The target is TsaE, the type 1 ATPase subunit of the tRNA (adenosine(37)-N6)-threonylcarbamoyltransferase complex, from Metamycoplasmataceae.

Target sequence: MKKKKKNSIEFIKSKEEIDFIAQLIINLTKDINSNYIFLKGDIGTGKTTLVKSIAKYLNEKETVISPSFNKMFVYEKFIHIDAYNMKDQSLKEFEDYFENKIVIIEWAENLNDKFDLGFQIEILYIDENARKYIISWKE

Starting minibinder sequence: MKKRDIKEPIKKIKEIIEEAEEFLDDDDDEDNEFLRFFLKTLPKMMKDIKASDSHGNGDDIEAIIEFLEEILRKLRKD

Modelled complex:
């Protein structure tokens, strides 16, 4: 009797519509009382651009840059974590930094943490002017 | 930059949500919970746009309608 849950929806949108995508994912996340956004996409698909758009919507004053040597950037309104090199590590020791901030995590599947509820957004390349956005529950 | 009468777009949003709810009208709340967040969240974003009151309000309302229509199209295909 178990059916496959419908846990995702996808949209093909222009690059100019990324600001609305940022607003949507933030509002969805707040509506489920979560502060986590799980971000997926290959290099060059627009992940950094989405993070910049999220920062703009949150009225973040600091300049957003790609993750660097430290792999975690803490801003006033949000935190950006690239867990590419954090296989089997946990974020538990940093939980105090997460209070009242949106936490954007790339490569969350490398972490040993369990995230009970949160939205994942995956960005897929379509062409130079369009991307596919897949919004789902993070499993 | 003319202010637009937002009553017609609000009516259209309500009509789209009502029709989408008919497709989601299923006893299994777990299967429907995901899409219901979109149907709840998108109209709330419109309230934030109204409170901001200014530049681009019509474009943002049209974006909300486009997303809702895309959801409805996906529901109709299934």

Every complex here is a computed model, and every binding outcome is a prediction rather than a measurement.

## Candidate 1: E66V

Binder E66, on helix 3, sits near the like-charged target E17. The binder with E66V is a weaker predicted hit than the parent sequence, here the starting design. Valine removes the apparent repulsion but finds no lasting partner, and the contacts do not explain the decline. E66 stays.

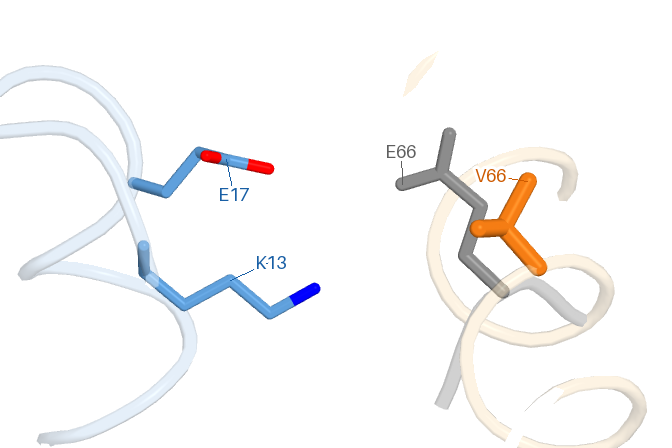
E66V beside target K13 and E17, with the old side chain gray, the new one orange and target residues blue. These views use one predicted model apiece and draw its polar contacts as dashes; the text counts only contacts that most of the models share.

## Candidate 2: K44H+E70F

Binder K44, on helix 2, forms a salt bridge with target D31, while E70, on helix 3, rests against target F11. The predicted binding outlook is strongly negative. The variant cannot be placed reliably on the target. Mostly uncharged histidine probably forfeits the bridge, but either mutation could be responsible. Both are dropped.

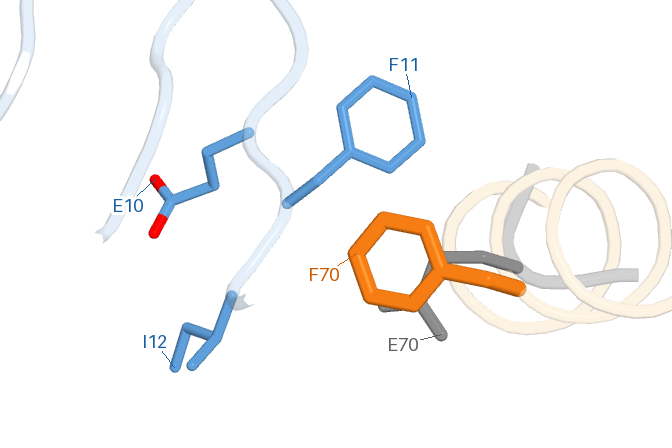
E70F, overlaid on the earlier pose, with target E10, F11 and I12.

## Candidate 3: D60N+F67W

On helix 3, binder D60 grazes target F20, and F67 lies against target F11, K13, F20, I21 and L24. If the binder undergoes D60N+F67W, the complex is predicted to form less readily. Its binding position is uncertain. Tryptophan may be too bulky here, though D60N is not tested separately. Neither is kept.

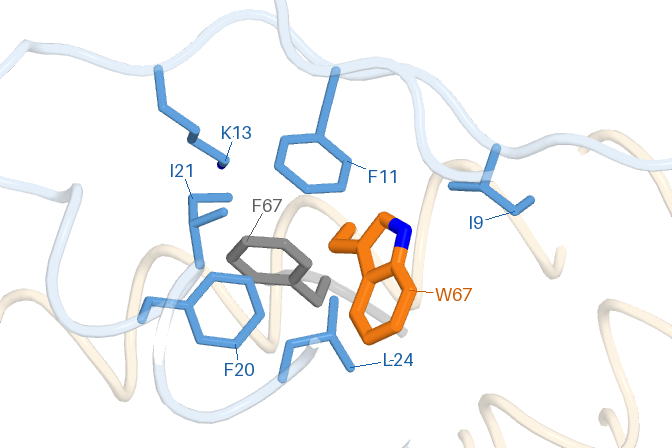
F67W with target I9, F11, K13, F20, I21 and L24.

## Candidate 4: F67E

This mutation replaces only binder F67, the ring on the largely nonpolar patch around target F11, F20 and L24. Should the binder carry F67E, its modeled affinity falls. The binder shifts, leaving E67 against target I9 and F11, while binder F38 loses target I135 and binder M45 loses target Q23. The patch likely disfavors a carboxylate, which is costly to strip of water. The parent sequence is unchanged.

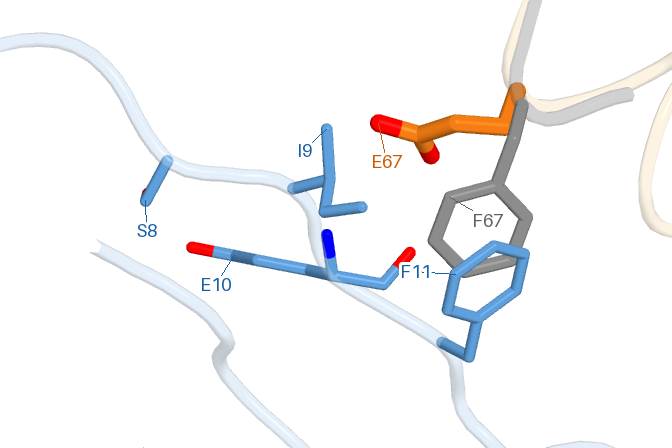
F67E with target S8, I9, E10 and F11, the old binder overlaid on the new pose.

## Candidate 5: K40N+P43K

On helix 2, binder K40 only brushes target D31, and P43 has no stable contact. The predicted affinity class is improved. Neither new residue holds on to the target, but binder K44 now lies against target D31 as well as pairing with its charge. Removing a proline may regularize the helix, although the mutations are not separated. Both enter the parent sequence.

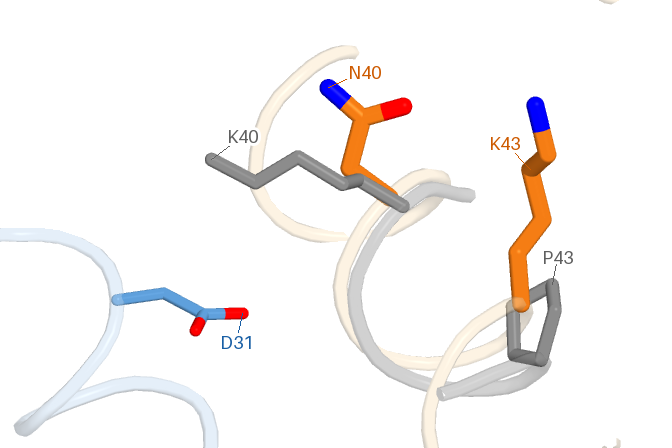
K40N+P43K with target D31.

## Candidate 6: K44R

Binder K44 rests against target D31 and makes a salt bridge to it. One would expect the K44R variant to bind more tightly than the parent sequence. Arginine keeps the bridge and adds hydrogen bonds to the side chain and backbone of target N27. Its broad guanidinium group probably helps by serving both residues at once. K44R is carried forward.

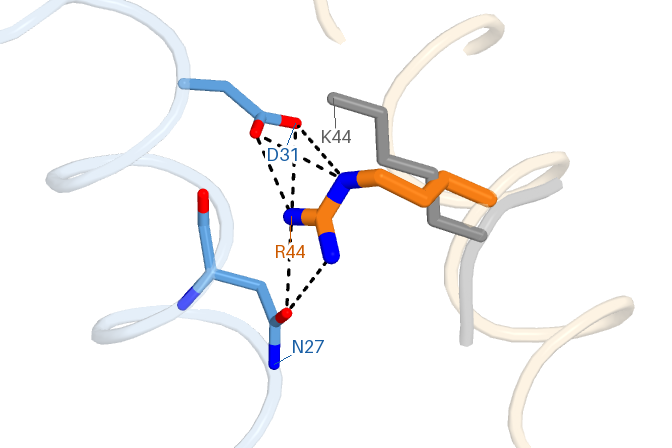
K44R with target N27 and D31.

## Candidate 7: N32D+L75F

Binder N32, on helix 2, hydrogen-bonds to target K6, which L75 on helix 3 just reaches. The binder with N32D+L75F is a weaker predicted hit. Neither replacement keeps a persistent contact, and binder L35 also loses target K6. The hold on that loop seems to loosen, despite the acid introduced near a lysine. Both mutations are discarded.

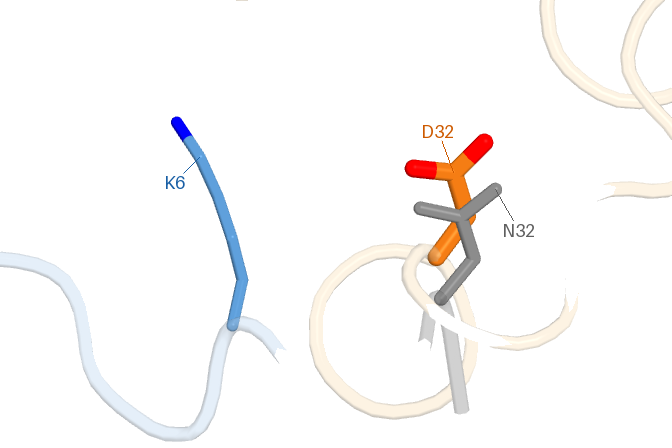
N32D with target K6.

## Candidate 8: N32Y+F34Y

Binder N32 hydrogen-bonds to target K6, while F34, on helix 2, nestles among target K6, N7, S8, I9, F119, S136 and W137. The predicted binding outlook is negative. Y32 only skims target K5. Y34 hydrogen-bonds to the target S8 backbone and still touches N7, but loses the rest of the pocket. The hydroxyl may draw the ring away, though N32Y could share the blame. The parent sequence stands.

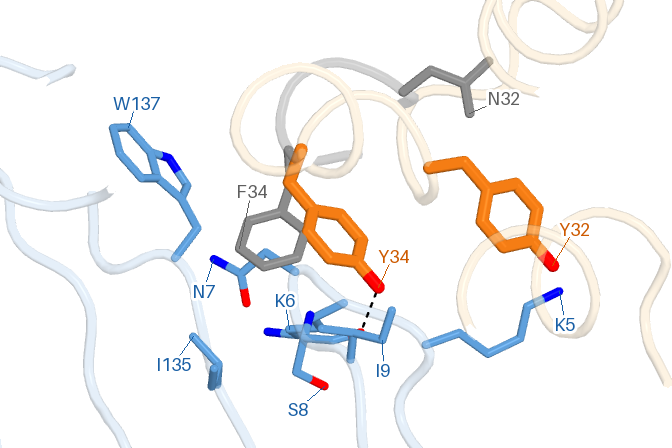
N32Y+F34Y with target K5, K6, N7, S8, I9, I135 and W137.

## Candidate 9: F38L+L42V+F67L

On helix 2, binder F38 touches target I9, F11, L24, L28 and I135, and L42 grazes target L24. Binder F67 covers target F11, K13, F20 and L24. With these mutations, the complex is predicted to form about as readily. L38 keeps target I9 and L28, V42 loses contact, and L67 keeps target L24, while binder F34 gains target I135. Smaller nonpolar side chains seem tolerable together, though gains and losses may cancel. None is adopted.

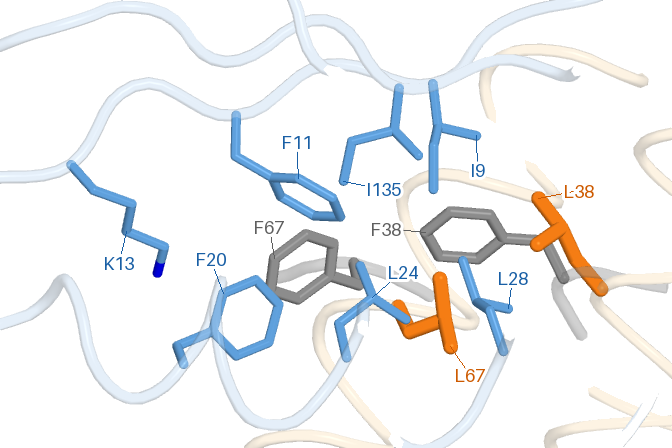
F38L and F67L with target I9, F11, K13, F20, L24, L28 and I135.

## Candidate 10: F34M

Binder F34 fills the pocket between the target K6–I9 stretch and F119, S136 and W137. Should the binder carry F34M, its modeled affinity drops. Methionine retains much of the pocket but misses target K6 and I9, and binder F37 and F38 shed contacts too. A rigid, flat ring probably fits better than a flexible chain. F34 stays.

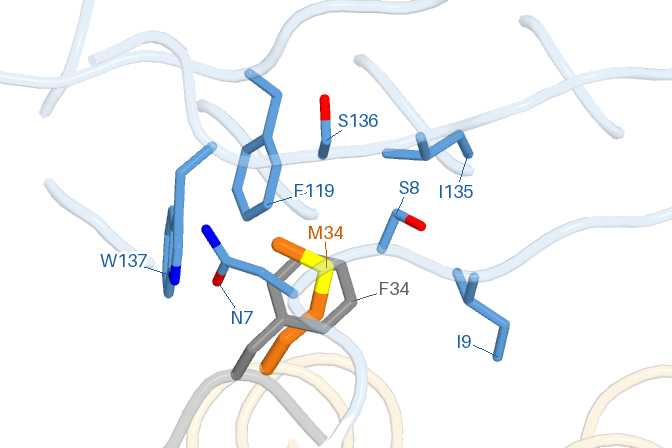
F34M with target N7, S8, I9, F119, I135, S136 and W137.

## Candidate 11: D31E

The binder's own D31, on helix 2, lightly touches target K4 and K6. The predicted affinity class is essentially unaltered. E31 reaches target K3 and forms both a salt bridge and a backbone hydrogen bond with K6. Such bonds on a probably mobile, exposed stretch may be worth little. D31E is not retained.

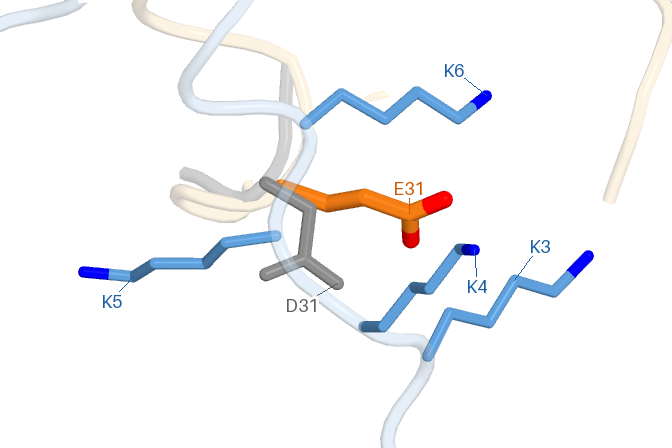
Binder D31E with target K3, K4, K5 and K6.

## Candidate 12: F37V+F67A+I71T

Binder F37, on helix 2, contacts target L28, D31, I32, F119 and W137. On helix 3, F67 covers target F11, K13, F20 and L24, and I71 brushes target I9. One would expect this variant to bind more tightly than the parent sequence. V37 keeps target I32, F119 and W137, A67 keeps F11 and F20, and T71 still brushes I9. Binder F34 gains target I135, but contacts thin overall. Less bulk may let the helices seat more comfortably, though this candidate alone cannot assign credit. All three join the parent sequence.

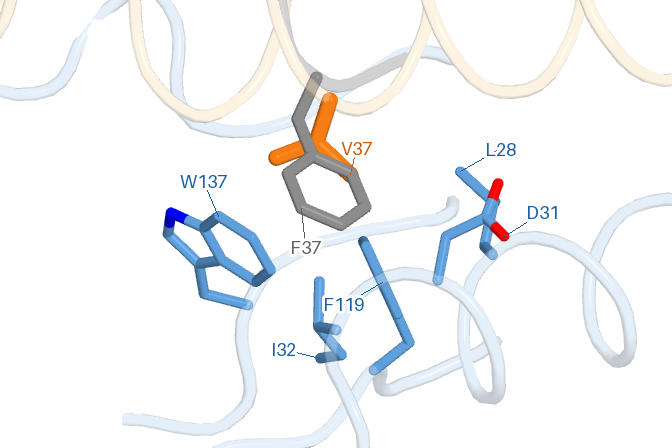
F37V with target L28, D31, I32, F119 and W137.

## Candidate 13: A67F

Binder A67 touches target F11 and F20, and A67F restores the original residue. The binder with A67F is a weaker predicted hit. The ring regains target K13, I21 and L24, and binder D60 and K74 also recover contacts, so contact alone does not explain the result. This reversal isolates alanine as the better choice in this background, perhaps because the ring crowds the interface. A67 remains.

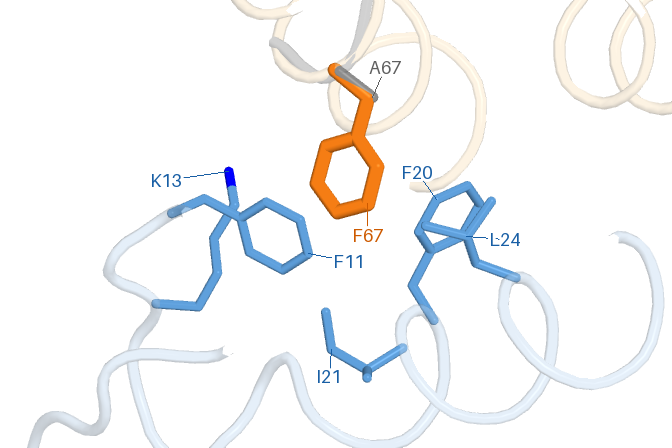
A67F with target F11, K13, F20, I21 and L24.

## Candidate 14: I64G+D78S

Binder I64, on helix 3, leans on target F20, and the terminal D78 grazes target K5 and K6. The predicted binding outlook is sharply negative. Both positions lose contact and the binder shifts, separating its A63 from target F20 and breaking a salt bridge between its E66 and target K13. Glycine removes a nonpolar side chain and tends to destabilize helices, making it the likelier cause, though D78S is not excluded. Both are rejected.

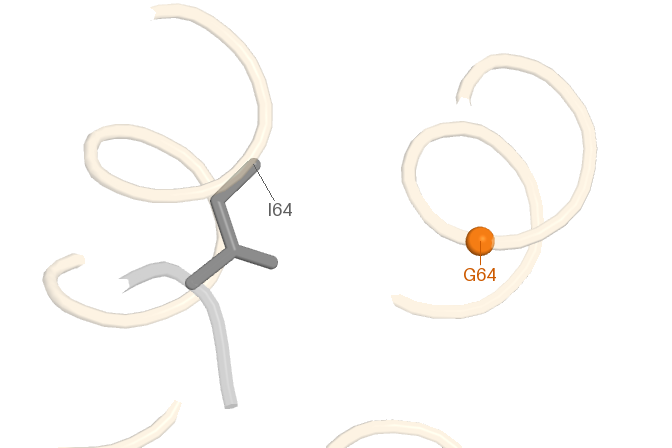
I64G, with the old binder overlaid on the new pose and no target residue near enough to draw.

## Candidate 15: A63N

Binder A63, on helix 3, sits against target F20. If the binder undergoes A63N, the complex is predicted to form about as readily. Asparagine keeps that contact and hydrogen-bonds to target K13, a bond that may merely replace one with water. The parent sequence keeps A63.

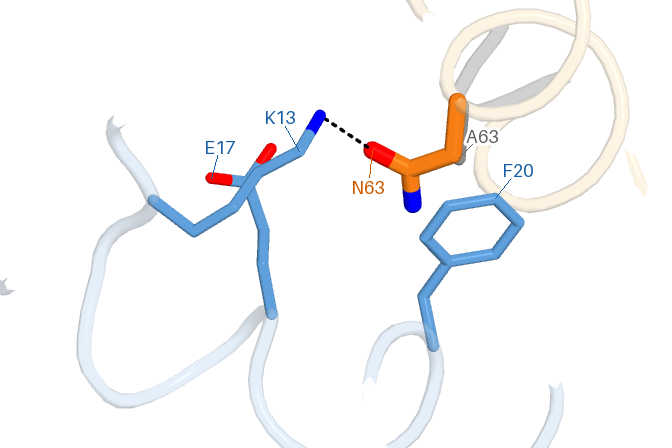
A63N with target K13, E17 and F20.

## Candidate 16: L35Y

Binder L35, on helix 2, touches target K6. Should the binder carry L35Y, its modeled affinity holds roughly steady. Tyrosine meets target I9 and hydrogen-bonds to N7, but binder F34 loses target K6 and binder F38 loses target F11 and L24. The trade appears even, and L35Y is not adopted.

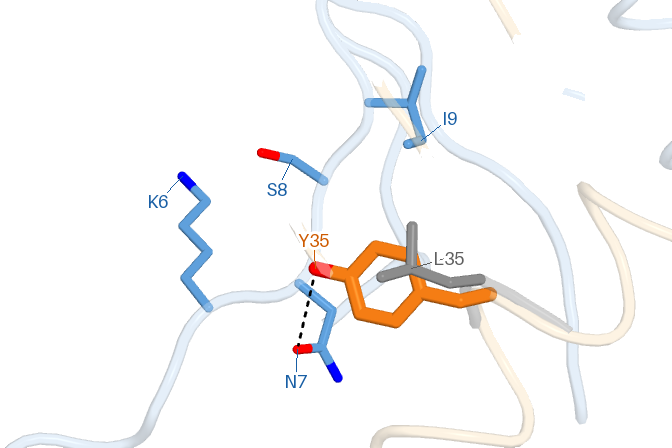
L35Y with target K6, N7, S8 and I9.

## Final design and target preferences

The best design is candidate 12, carrying F37V+K40N+P43K+K44R+F67A+I71T. It is predicted to bind far better than the starting design, with a confidently modeled interface.

Final sequence: MKKRDIKEPIKKIKEIIEEAEEFLDDDDDEDNEFLRVFLNTLKRMMKDIKASDSHGNGDDIEAIIEALEETLRKLRKD

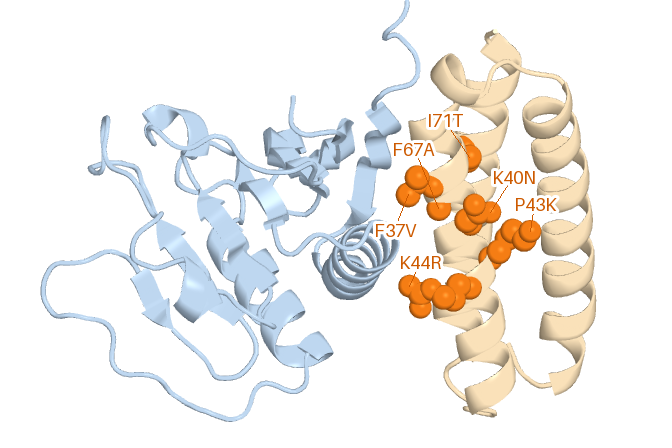
The final complex, with the target pale blue, the binder pale orange and side chains that differ from the start as orange spheres.

The predictions favor a nonpolar face on binder helix 2. Phenylalanine suits position 34, between target I9, F119 and W137, while V37, F38 and M45 extend the coverage across target I32, L28, L24 and F20. At the polar edge, they favor arginine at 44 for target N27 and D31, with binder T41 also bonding to D31. Binder N32, which bonds to target K6, appears worth keeping.

On helix 3, they favor a small nonpolar residue at 67 facing target F11 and F20, glutamate at 66 near target K13 and, less certainly, isoleucine at 64 against target F20.

They disfavor an acid or a bulky ring at 67, methionine at 34, and probably tyrosine at 34, histidine at 44 and glycine at 64. Extra polar bonds from positions 31, 35 and 63 bring no clear predicted gain, so a comfortable fit seems to matter more than added contact.